# Designing a nanobody against a Paenibacillaceae DUF4325 domain-containing protein

Target sequence: MVVVVQDIVQGCHTNQDGDVVYNEIYQTIIDGQTVTVSFKGVSSVTSSFLNSAFIPLLDRSDLDHVKRNLKFVDSNKSINEMIIRRFKQEEDTIRA

Starting nanobody, numbered sequentially along the chain: QVQLVESGGGLVQAGGSLRLSCAASGFTFSSRNMHWYRQAPGKEREWVAAIESDGSYTHYADSVKGRFTISRDNAKNTVYLQMNSLKPEDTAVYYCNVRIRVSSSRIEHYWGQGTQVTVSS

Predicted complex (target, then binder):
Amino acid sequence: MVVVVQDIVQGCHTNQDGDVVYNEIYQTIIDGQTVTVSFKGVSSVTSSFLNSAFIPLLDRSDLDHVKRNLKFVDSNKSINEMIIRRFKQEEDTIRA
Amino acid sequence: QVQLVESGGGLVQAGGSLRLSCAASGFTFSSRNMHWYRQAPGKEREWVAAIESDGSYTHYADSVKGRFTISRDNAKNTVYLQMNSLKPEDTAVYYCNVRIRVSSSRIEHYWGQGTQVTVSS
Repeated sequence: MVVVVQDIVQGCHTNQDGDVVYNEIYQTIIDGQTVTVSFKGVSSVTSSFLNSAFIPLLDRSDLDHVKRNLKFVDSNKSINEMIIRRFKQEEDTIRA
Repeated sequence: QVQLVESGGGLVQAGGSLRLSCAASGFTFSSRNMHWYRQAPGKEREWVAAIESDGSYTHYADSVKGRFTISRDNAKNTVYLQMNSLKPEDTAVYYCNVRIRVSSSRIEHYWGQGTQVTVSS
């Protein structure tokens, strides 16, 4: 499954933006299938977006399952660093 | 103030059963998904099970599927873990967990102090 975020949201800034993305992808991830999220046309994301788009997947499966099935393409350094940092924060909180 | 208090742990022989409880306070329990995690000696804490806020869906780690059952009673603000067919590898401290979005940009985890489960062979 491939989701181009700008086909369904105008930006990646708010919890509301993230909720739209979450609702599109969550069932496929929970079913054990891969979702590829494309950031084509997106220059940055916020913690608010990430916290509603991807972190709630951890309410329904473990972190390793999410990391295996959630892929990102058409990204940039800023977006990659935000995503990596946010998932690392979550991992550290769970392991502590 | 959010509080989670686990109980029901103990020593049990392999093949036995235990029922854990987690009493919750300080948040709207009926609106939150609840989780069980466990941490075996020398290992990192790992996810065990989750139940959605209305009890409609449950999710399990592969290692416990078919043996463990998570449930909740929203009238008592309590989540349960029924553990059947226990194995020595289930020996761990079991933690109740809730994840709460406290602002648009911040999610907080809340943990109980844990309850020890020891499964002897």

All structures and binding effects here came from computation, and none was measured.

## CDR3 and CDR1

With valine in place of Arg99 and leucine in place of His109, the binder was predicted to match the starting design. Arg99 had formed a salt bridge with target Asp59 and both touched and hydrogen-bonded to Leu58, while His109 had engaged target Glu90 and Thr93. The variant docked differently, with Val99 against target Asn15 and Leu109 grazing Gln16, so the tie said little about the original site. The starting sequence remained the working design.

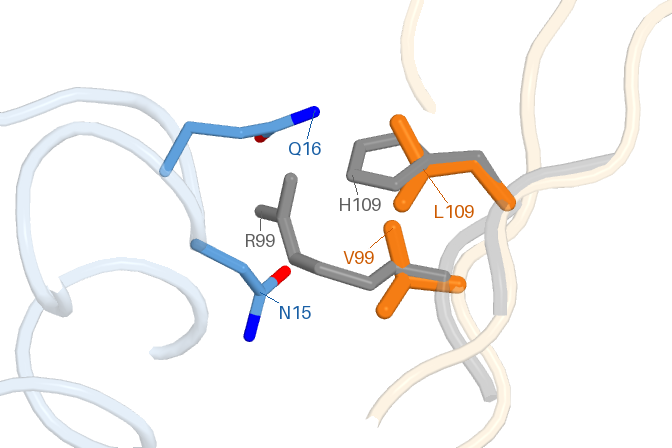
Val99 and Leu109 near target Asn15 and Gln16, with the old binder laid onto the new pose (old side chains gray, new ones orange, target residues blue). Each close-up shows one of several predicted models, with close polar atoms joined by dashes; some don't hold up in repeat predictions, and the text doesn't count them.

For glutamate in place of His35 together with leucine in place of Arg101, the computed result was a large loss of binding. His35 had hydrogen-bonded to target Asp59, and Arg101 had rested on target Asn15. No reliable complex emerged. A carboxylate facing Asp59 might have been repelled, but the step did not separate the swaps.

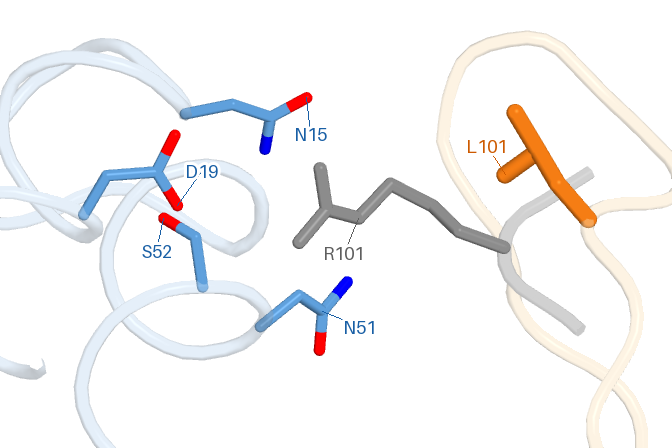
Leucine in place of Arg101, laid onto the earlier pose, with target Asn15, Asp19, Asn51 and Ser52.

Tyrosine in place of Ser104 likely disfavored complex formation, and strongly. The serine had hydrogen-bonded through its backbone to target Asn15 and Ser48, and through its hydroxyl to Ser48. The variant had no convincing docking, perhaps because a ring could not fit where the loop lay so close to the target.

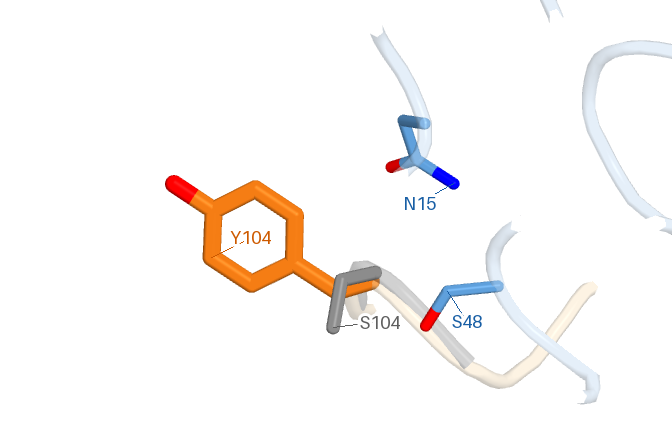
Tyrosine in place of Ser104, with target Asn15 and Ser48.

With tyrosine in place of Arg99, predicted affinity decreased. Tyrosine has no positive charge to continue the salt bridge with target Asp59, which may explain why its placement on the target became uncertain.

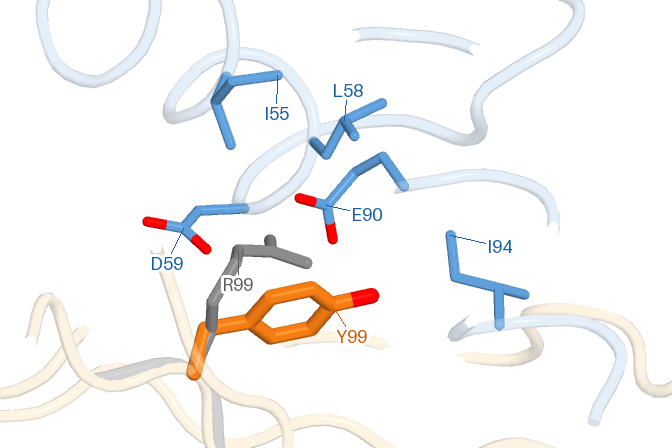
Tyrosine in place of Arg99, laid onto the earlier pose, with target Ile55, Leu58, Asp59, Glu90 and Ile94.

The computed verdict on proline in place of Arg101 plus threonine in place of Arg106 was essentially unchanged binding. Pro101 gave up the contact with target Asn15, and Thr106 only brushed target Asn51, as the arginine had. Neither arginine seemed essential, but the pair was not kept.

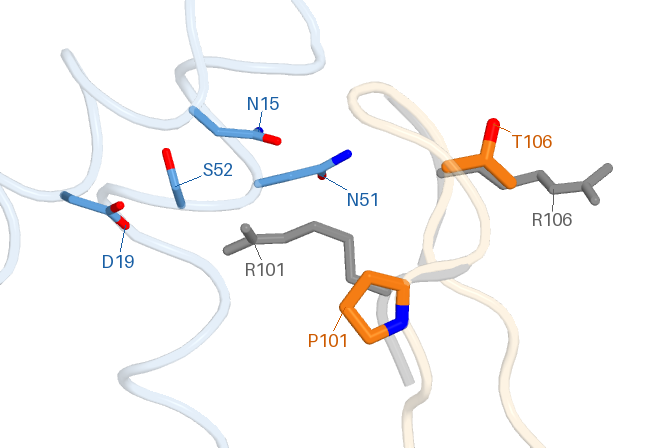
Pro101 and Thr106 in place of arginines, with target Asn15, Asp19, Asn51 and Ser52.

With leucine in place of Arg99, the binder fell far short of the working design in the prediction. Leucine could offer neither the salt bridge to target Asp59 nor the hydrogen bond to the Leu58 backbone, and no dependable pose was found. Hydrophobic bulk apparently could not substitute at this site.

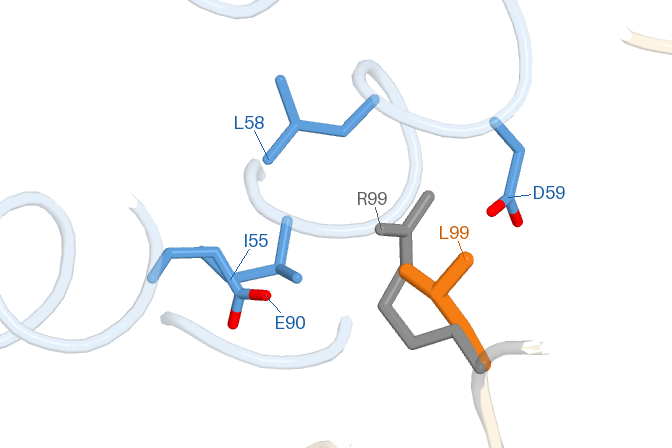
Leucine in place of Arg99, laid onto the earlier pose, with target Ile55, Leu58, Asp59 and Glu90.

## CDR2 and the CDR3 loop

Alanine in place of the binder's His59, combined with aspartate in place of Ser105, gave a modelled gain in binding. Ala59 still lay against target Arg60, and position 105 kept its backbone hydrogen bond to target Asn51. Elsewhere, binder Tyr57 settled onto target Ile30 and Arg60, while Arg99 stopped packing against Leu58. The smaller alanine may have made room for Tyr57, though neither swap could be credited alone. Both entered the working design.

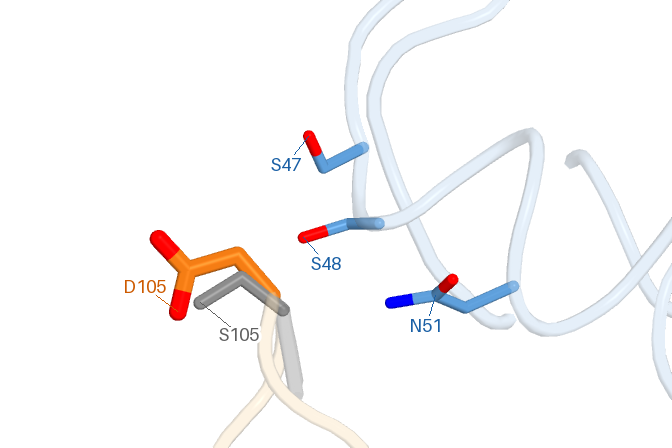
Aspartate in place of Ser105, with target Ser47, Ser48 and Asn51.

Arginine in place of Tyr57, with serine back in place of Asp105, likely left complex formation about the same. Arg57 traded the ring's packing on target Ile30 and Arg60 for a like charge near Arg60. Ser105 retained the backbone bond to target Asn51, and binder Glu52 gained packing against Arg60. That nearby acid may have softened the repulsion. Neither swap was retained.

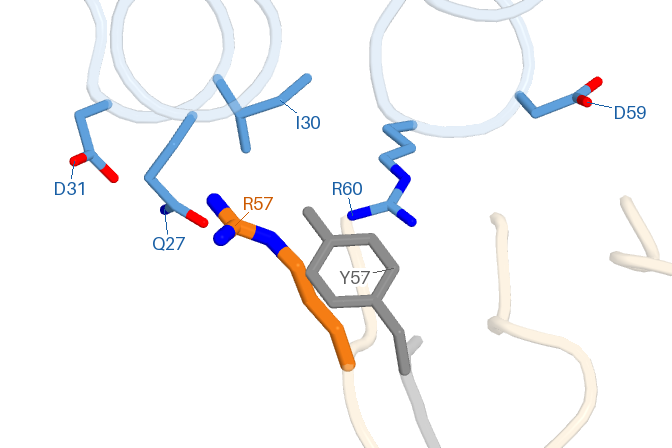
Arginine in place of Tyr57, with target Gln27, Ile30, Asp31, Asp59 and Arg60.

With asparagine in place of Ile107, predicted affinity stayed roughly level. Packing against target Asn51 and Ile55 gave way to a hydrogen bond with Asn51. Binder Ser104 gained a backbone bond to Asn51 and Asp105 reached target Ser47, but binder Arg45, Ala59 and Arg101 lost their contacts with target Ile94, Arg60 and Asn15, respectively. Gains and losses seemed to cancel, and isoleucine stayed.

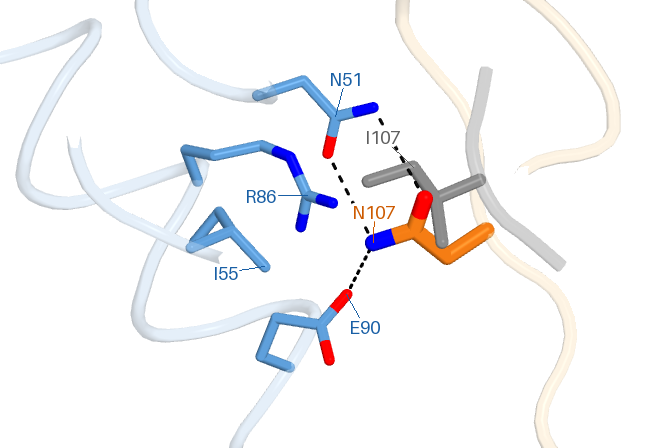
Asparagine in place of Ile107, with target Asn51, Ile55, Arg86 and Glu90.

The modelled verdict on proline in place of Tyr57 plus tryptophan in place of Arg101 was little change in binding. Pro57 left target Ile30 and scarcely reached Arg60, whereas Trp101 spread from target Asn15 onto Asn51 and Ser52. Binder Asp105 came against target Ser48, and Ser104 lost its side-chain bond to that residue. New packing may have offset the old, and the working design stood.

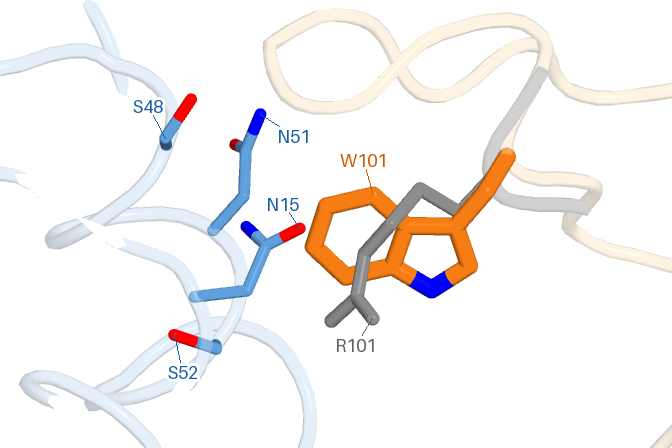
Tryptophan in place of Arg101, with target Asn15, Ser48, Asn51 and Ser52.

With tyrosine in place of Ser104, now on the design carrying Ala59 and Asp105, the binder was predicted to do far worse. The serine's hydrogen bonds to target Asn15 and Ser48 again gave way to an uncertain complex. The repeat supported the idea that this position had little room.

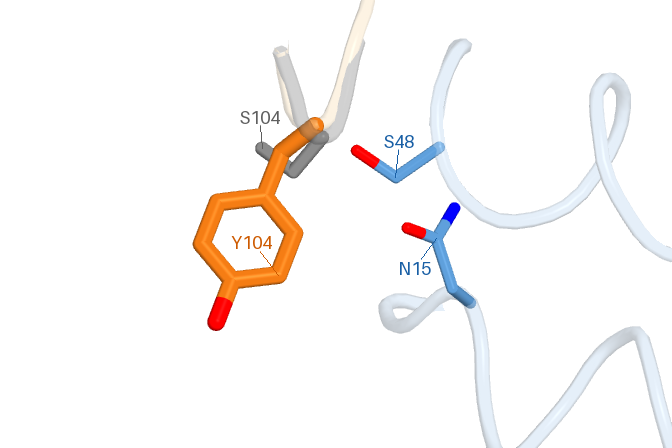
Tyrosine in place of Ser104, beside target Asn15 and Ser48.

For lysine in place of His109, the computed result was a steep loss of binding. Histidine had hydrogen-bonded to target Glu90 while lying against Glu90 and Thr93. Although lysine could in principle pair with the glutamate, no trustworthy pose resulted, suggesting that the compact ring mattered more than charge.

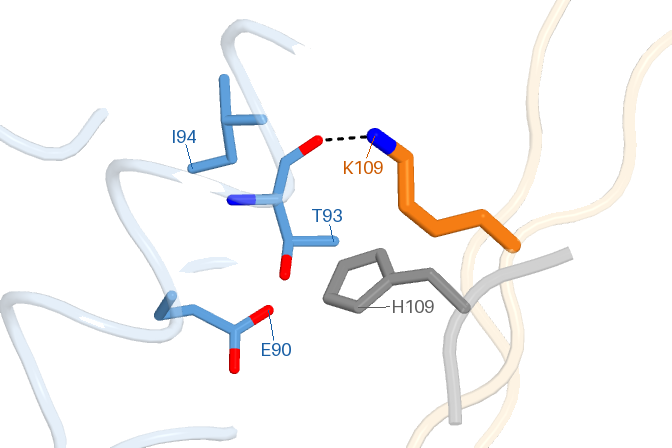
Lysine in place of His109, with target Glu90, Thr93 and Ile94.

Isoleucine in place of Glu52 likely favored complex formation. It removed a salt bridge with target Arg60 and made only faint contact with Asp59 and Arg60, so the contacts did not explain the gain. Possibly the glutamate had been costly to shield from water, or had sat too near target Asp59. Ile52 joined the working design.

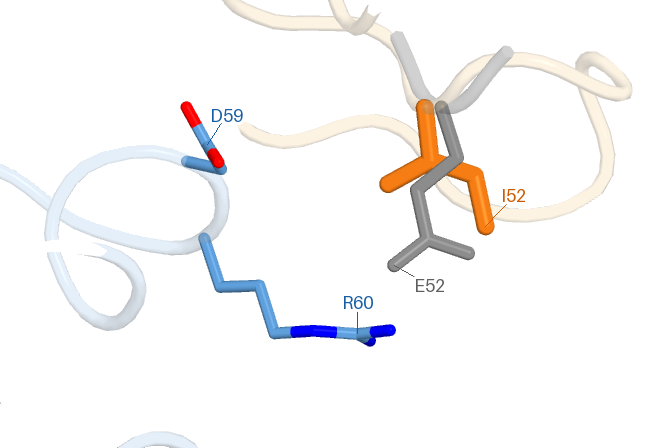
Isoleucine in place of Glu52, with target Asp59 and Arg60.

With phenylalanine in place of Asp105 and leucine in place of Ile107, predicted affinity dropped sharply. Asp105 had bonded through its backbone to target Asn51, and Ile107 had covered Asn51 and Ile55. The variant could not be placed reliably. Since serine at 105 and asparagine at 107 had been tolerated, the bulky ring was a plausible cause, but it was not tested alone.

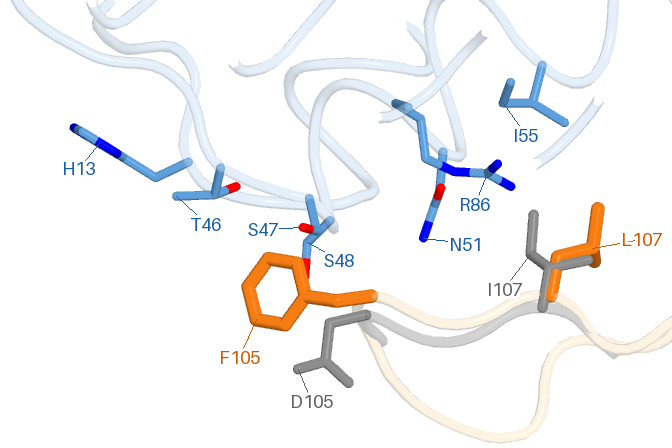
Phe105 and Leu107 in place of Asp105 and Ile107, laid onto the earlier pose, with target His13, Thr46, Ser47, Ser48, Asn51, Ile55 and Arg86.

The computed verdict on proline in place of Arg101, this time by itself, was improved binding. The contact with target Asn15 disappeared and proline made no lasting one of its own, while binder Ala50 came to rest on target Asp59. Proline restricts the backbone and may have steadied CDR3. Its earlier pairing with Thr106 had been neutral, so any such benefit seemed to depend on the surrounding sequence. Pro101 was carried forward.

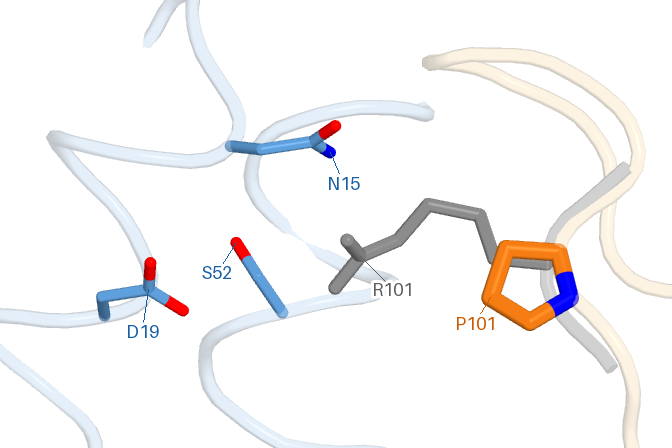
Proline in place of Arg101, with target Asn15, Asp19 and Ser52.

## The residues facing target Asp59, Arg60 and Glu90

With arginine alone in place of Tyr57, the binder was predicted to trail the working design by a wide margin. The ring's packing on target Ile30 and Arg60 was removed, and no credible docking remained. Arg57 had been tolerated alongside Ser105 while binder Glu52 was present. Without that acid, repulsion from Arg60 may have gone unchecked, although the designs also differed at 101 and 105.

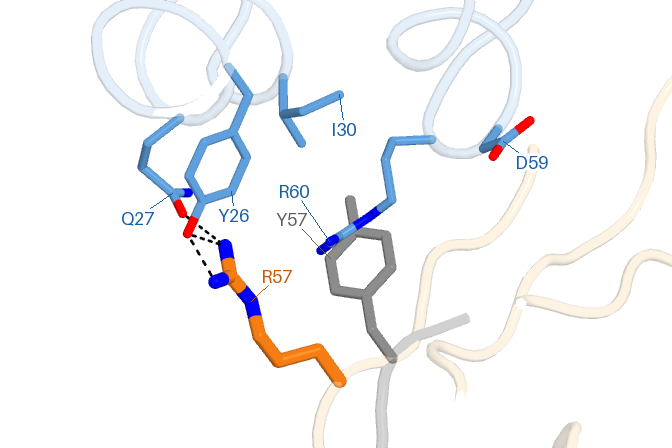
Arginine in place of Tyr57, with target Tyr26, Gln27, Ile30, Asp59 and Arg60.

For lysine in place of Arg99, the modelled result was a large loss of binding. In this design arginine had packed against target Ile55 while pairing with Asp59. Lysine kept that salt bridge and added another to target Glu90, but lost the Ile55 contact. Charge alone was apparently not enough, and arginine's broad, flat end group may have fitted better.

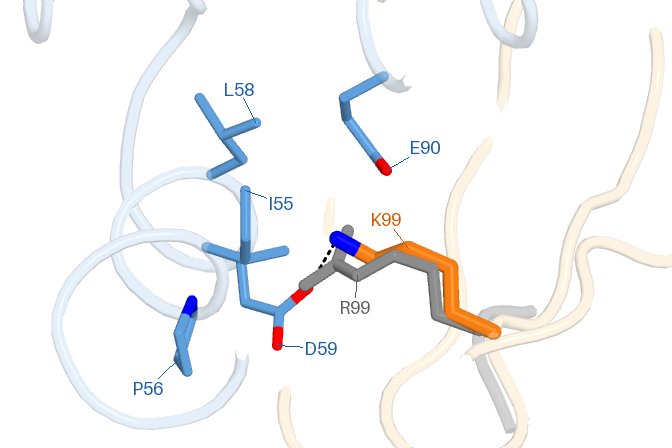
Lysine in place of Arg99, with target Ile55, Pro56, Leu58, Asp59 and Glu90.

Leucine in place of Arg99 likely disfavored complex formation heavily, as it had in the starting design. The salt bridge to target Asp59 was no longer possible, and the complex was again poorly defined. The swaps accumulated elsewhere did not appear to relieve the need for arginine.

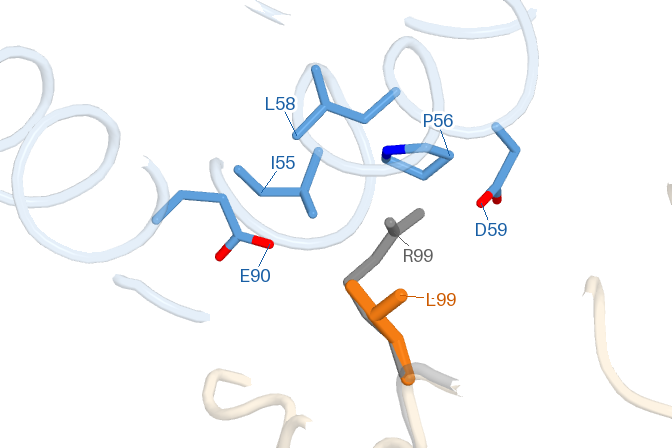
Leucine in place of Arg99, laid onto the earlier pose, with target Ile55, Pro56, Leu58, Asp59 and Glu90.

With arginine in place of His109, expected affinity fell steeply. Histidine's fit against target Glu90 and Thr93 was replaced by no stable arrangement. As with lysine, a long cationic side chain seemed ill suited here despite the neighboring acid.

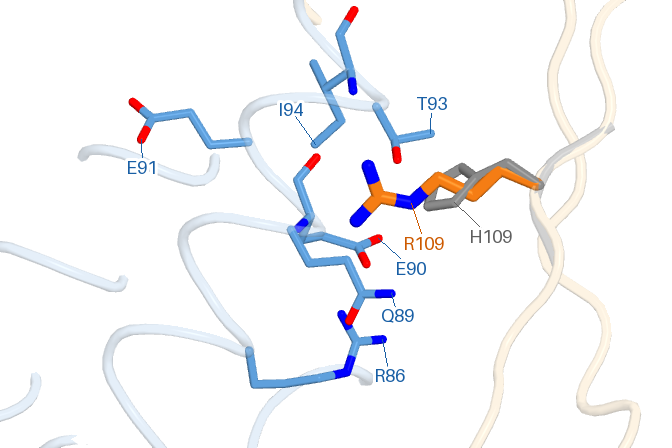
Arginine in place of His109, laid onto the earlier pose, with target Arg86, Gln89, Glu90, Glu91, Thr93 and Ile94.

## The whole interface

The best design carried Ile52, Ala59, Pro101 and Asp105. It had a confidently modelled interface and was predicted to bind far better than the starting nanobody.

Final sequence: QVQLVESGGGLVQAGGSLRLSCAASGFTFSSRNMHWYRQAPGKEREWVAAIISDGSYTAYADSVKGRFTISRDNAKNTVYLQMNSLKPEDTAVYYCNVRIPVSSDRIEHYWGQGTQVTVSS

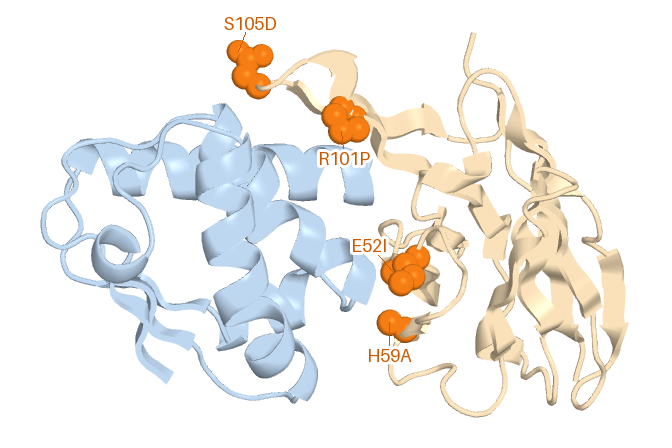
The final complex, with the target pale blue, the binder pale orange and the side chains that differ from the start as orange spheres.

The predictions favored surrounding target Asp59 with hydrogen bonds from binder Asn33 and His35 and a salt bridge from Arg99, which also lay against target Ile55. They favored histidine at 109 against target Glu90 and Thr93, and a small serine at 104 against target Asn15 and Ser48. Near target Asn51, binder position 105 worked through its backbone, and 107 accepted isoleucine or asparagine. Proline at 101 helped in the later design without a steady contact.

Around target Arg60, the favored arrangement was uncharged, with Tyr57 reaching across to target Ile30, a small Ala59, and isoleucine at 52. The framework contacts were never varied: binder Tyr37 and Trp111 covered target Ile94, Glu44 paired with Arg95, Arg45 bonded to the backbone of Thr93 and Ile94, and Trp47 lay on Ser61 and Asp62.

For this binding mode, the predictions argued against replacing Arg99, even with lysine, and against a bulky ring at 104, a long cation at 109, or arginine at 57 once Glu52 was gone. Glutamate at 35 and phenylalanine at 105 were also suspect, though each was seen only in a paired swap.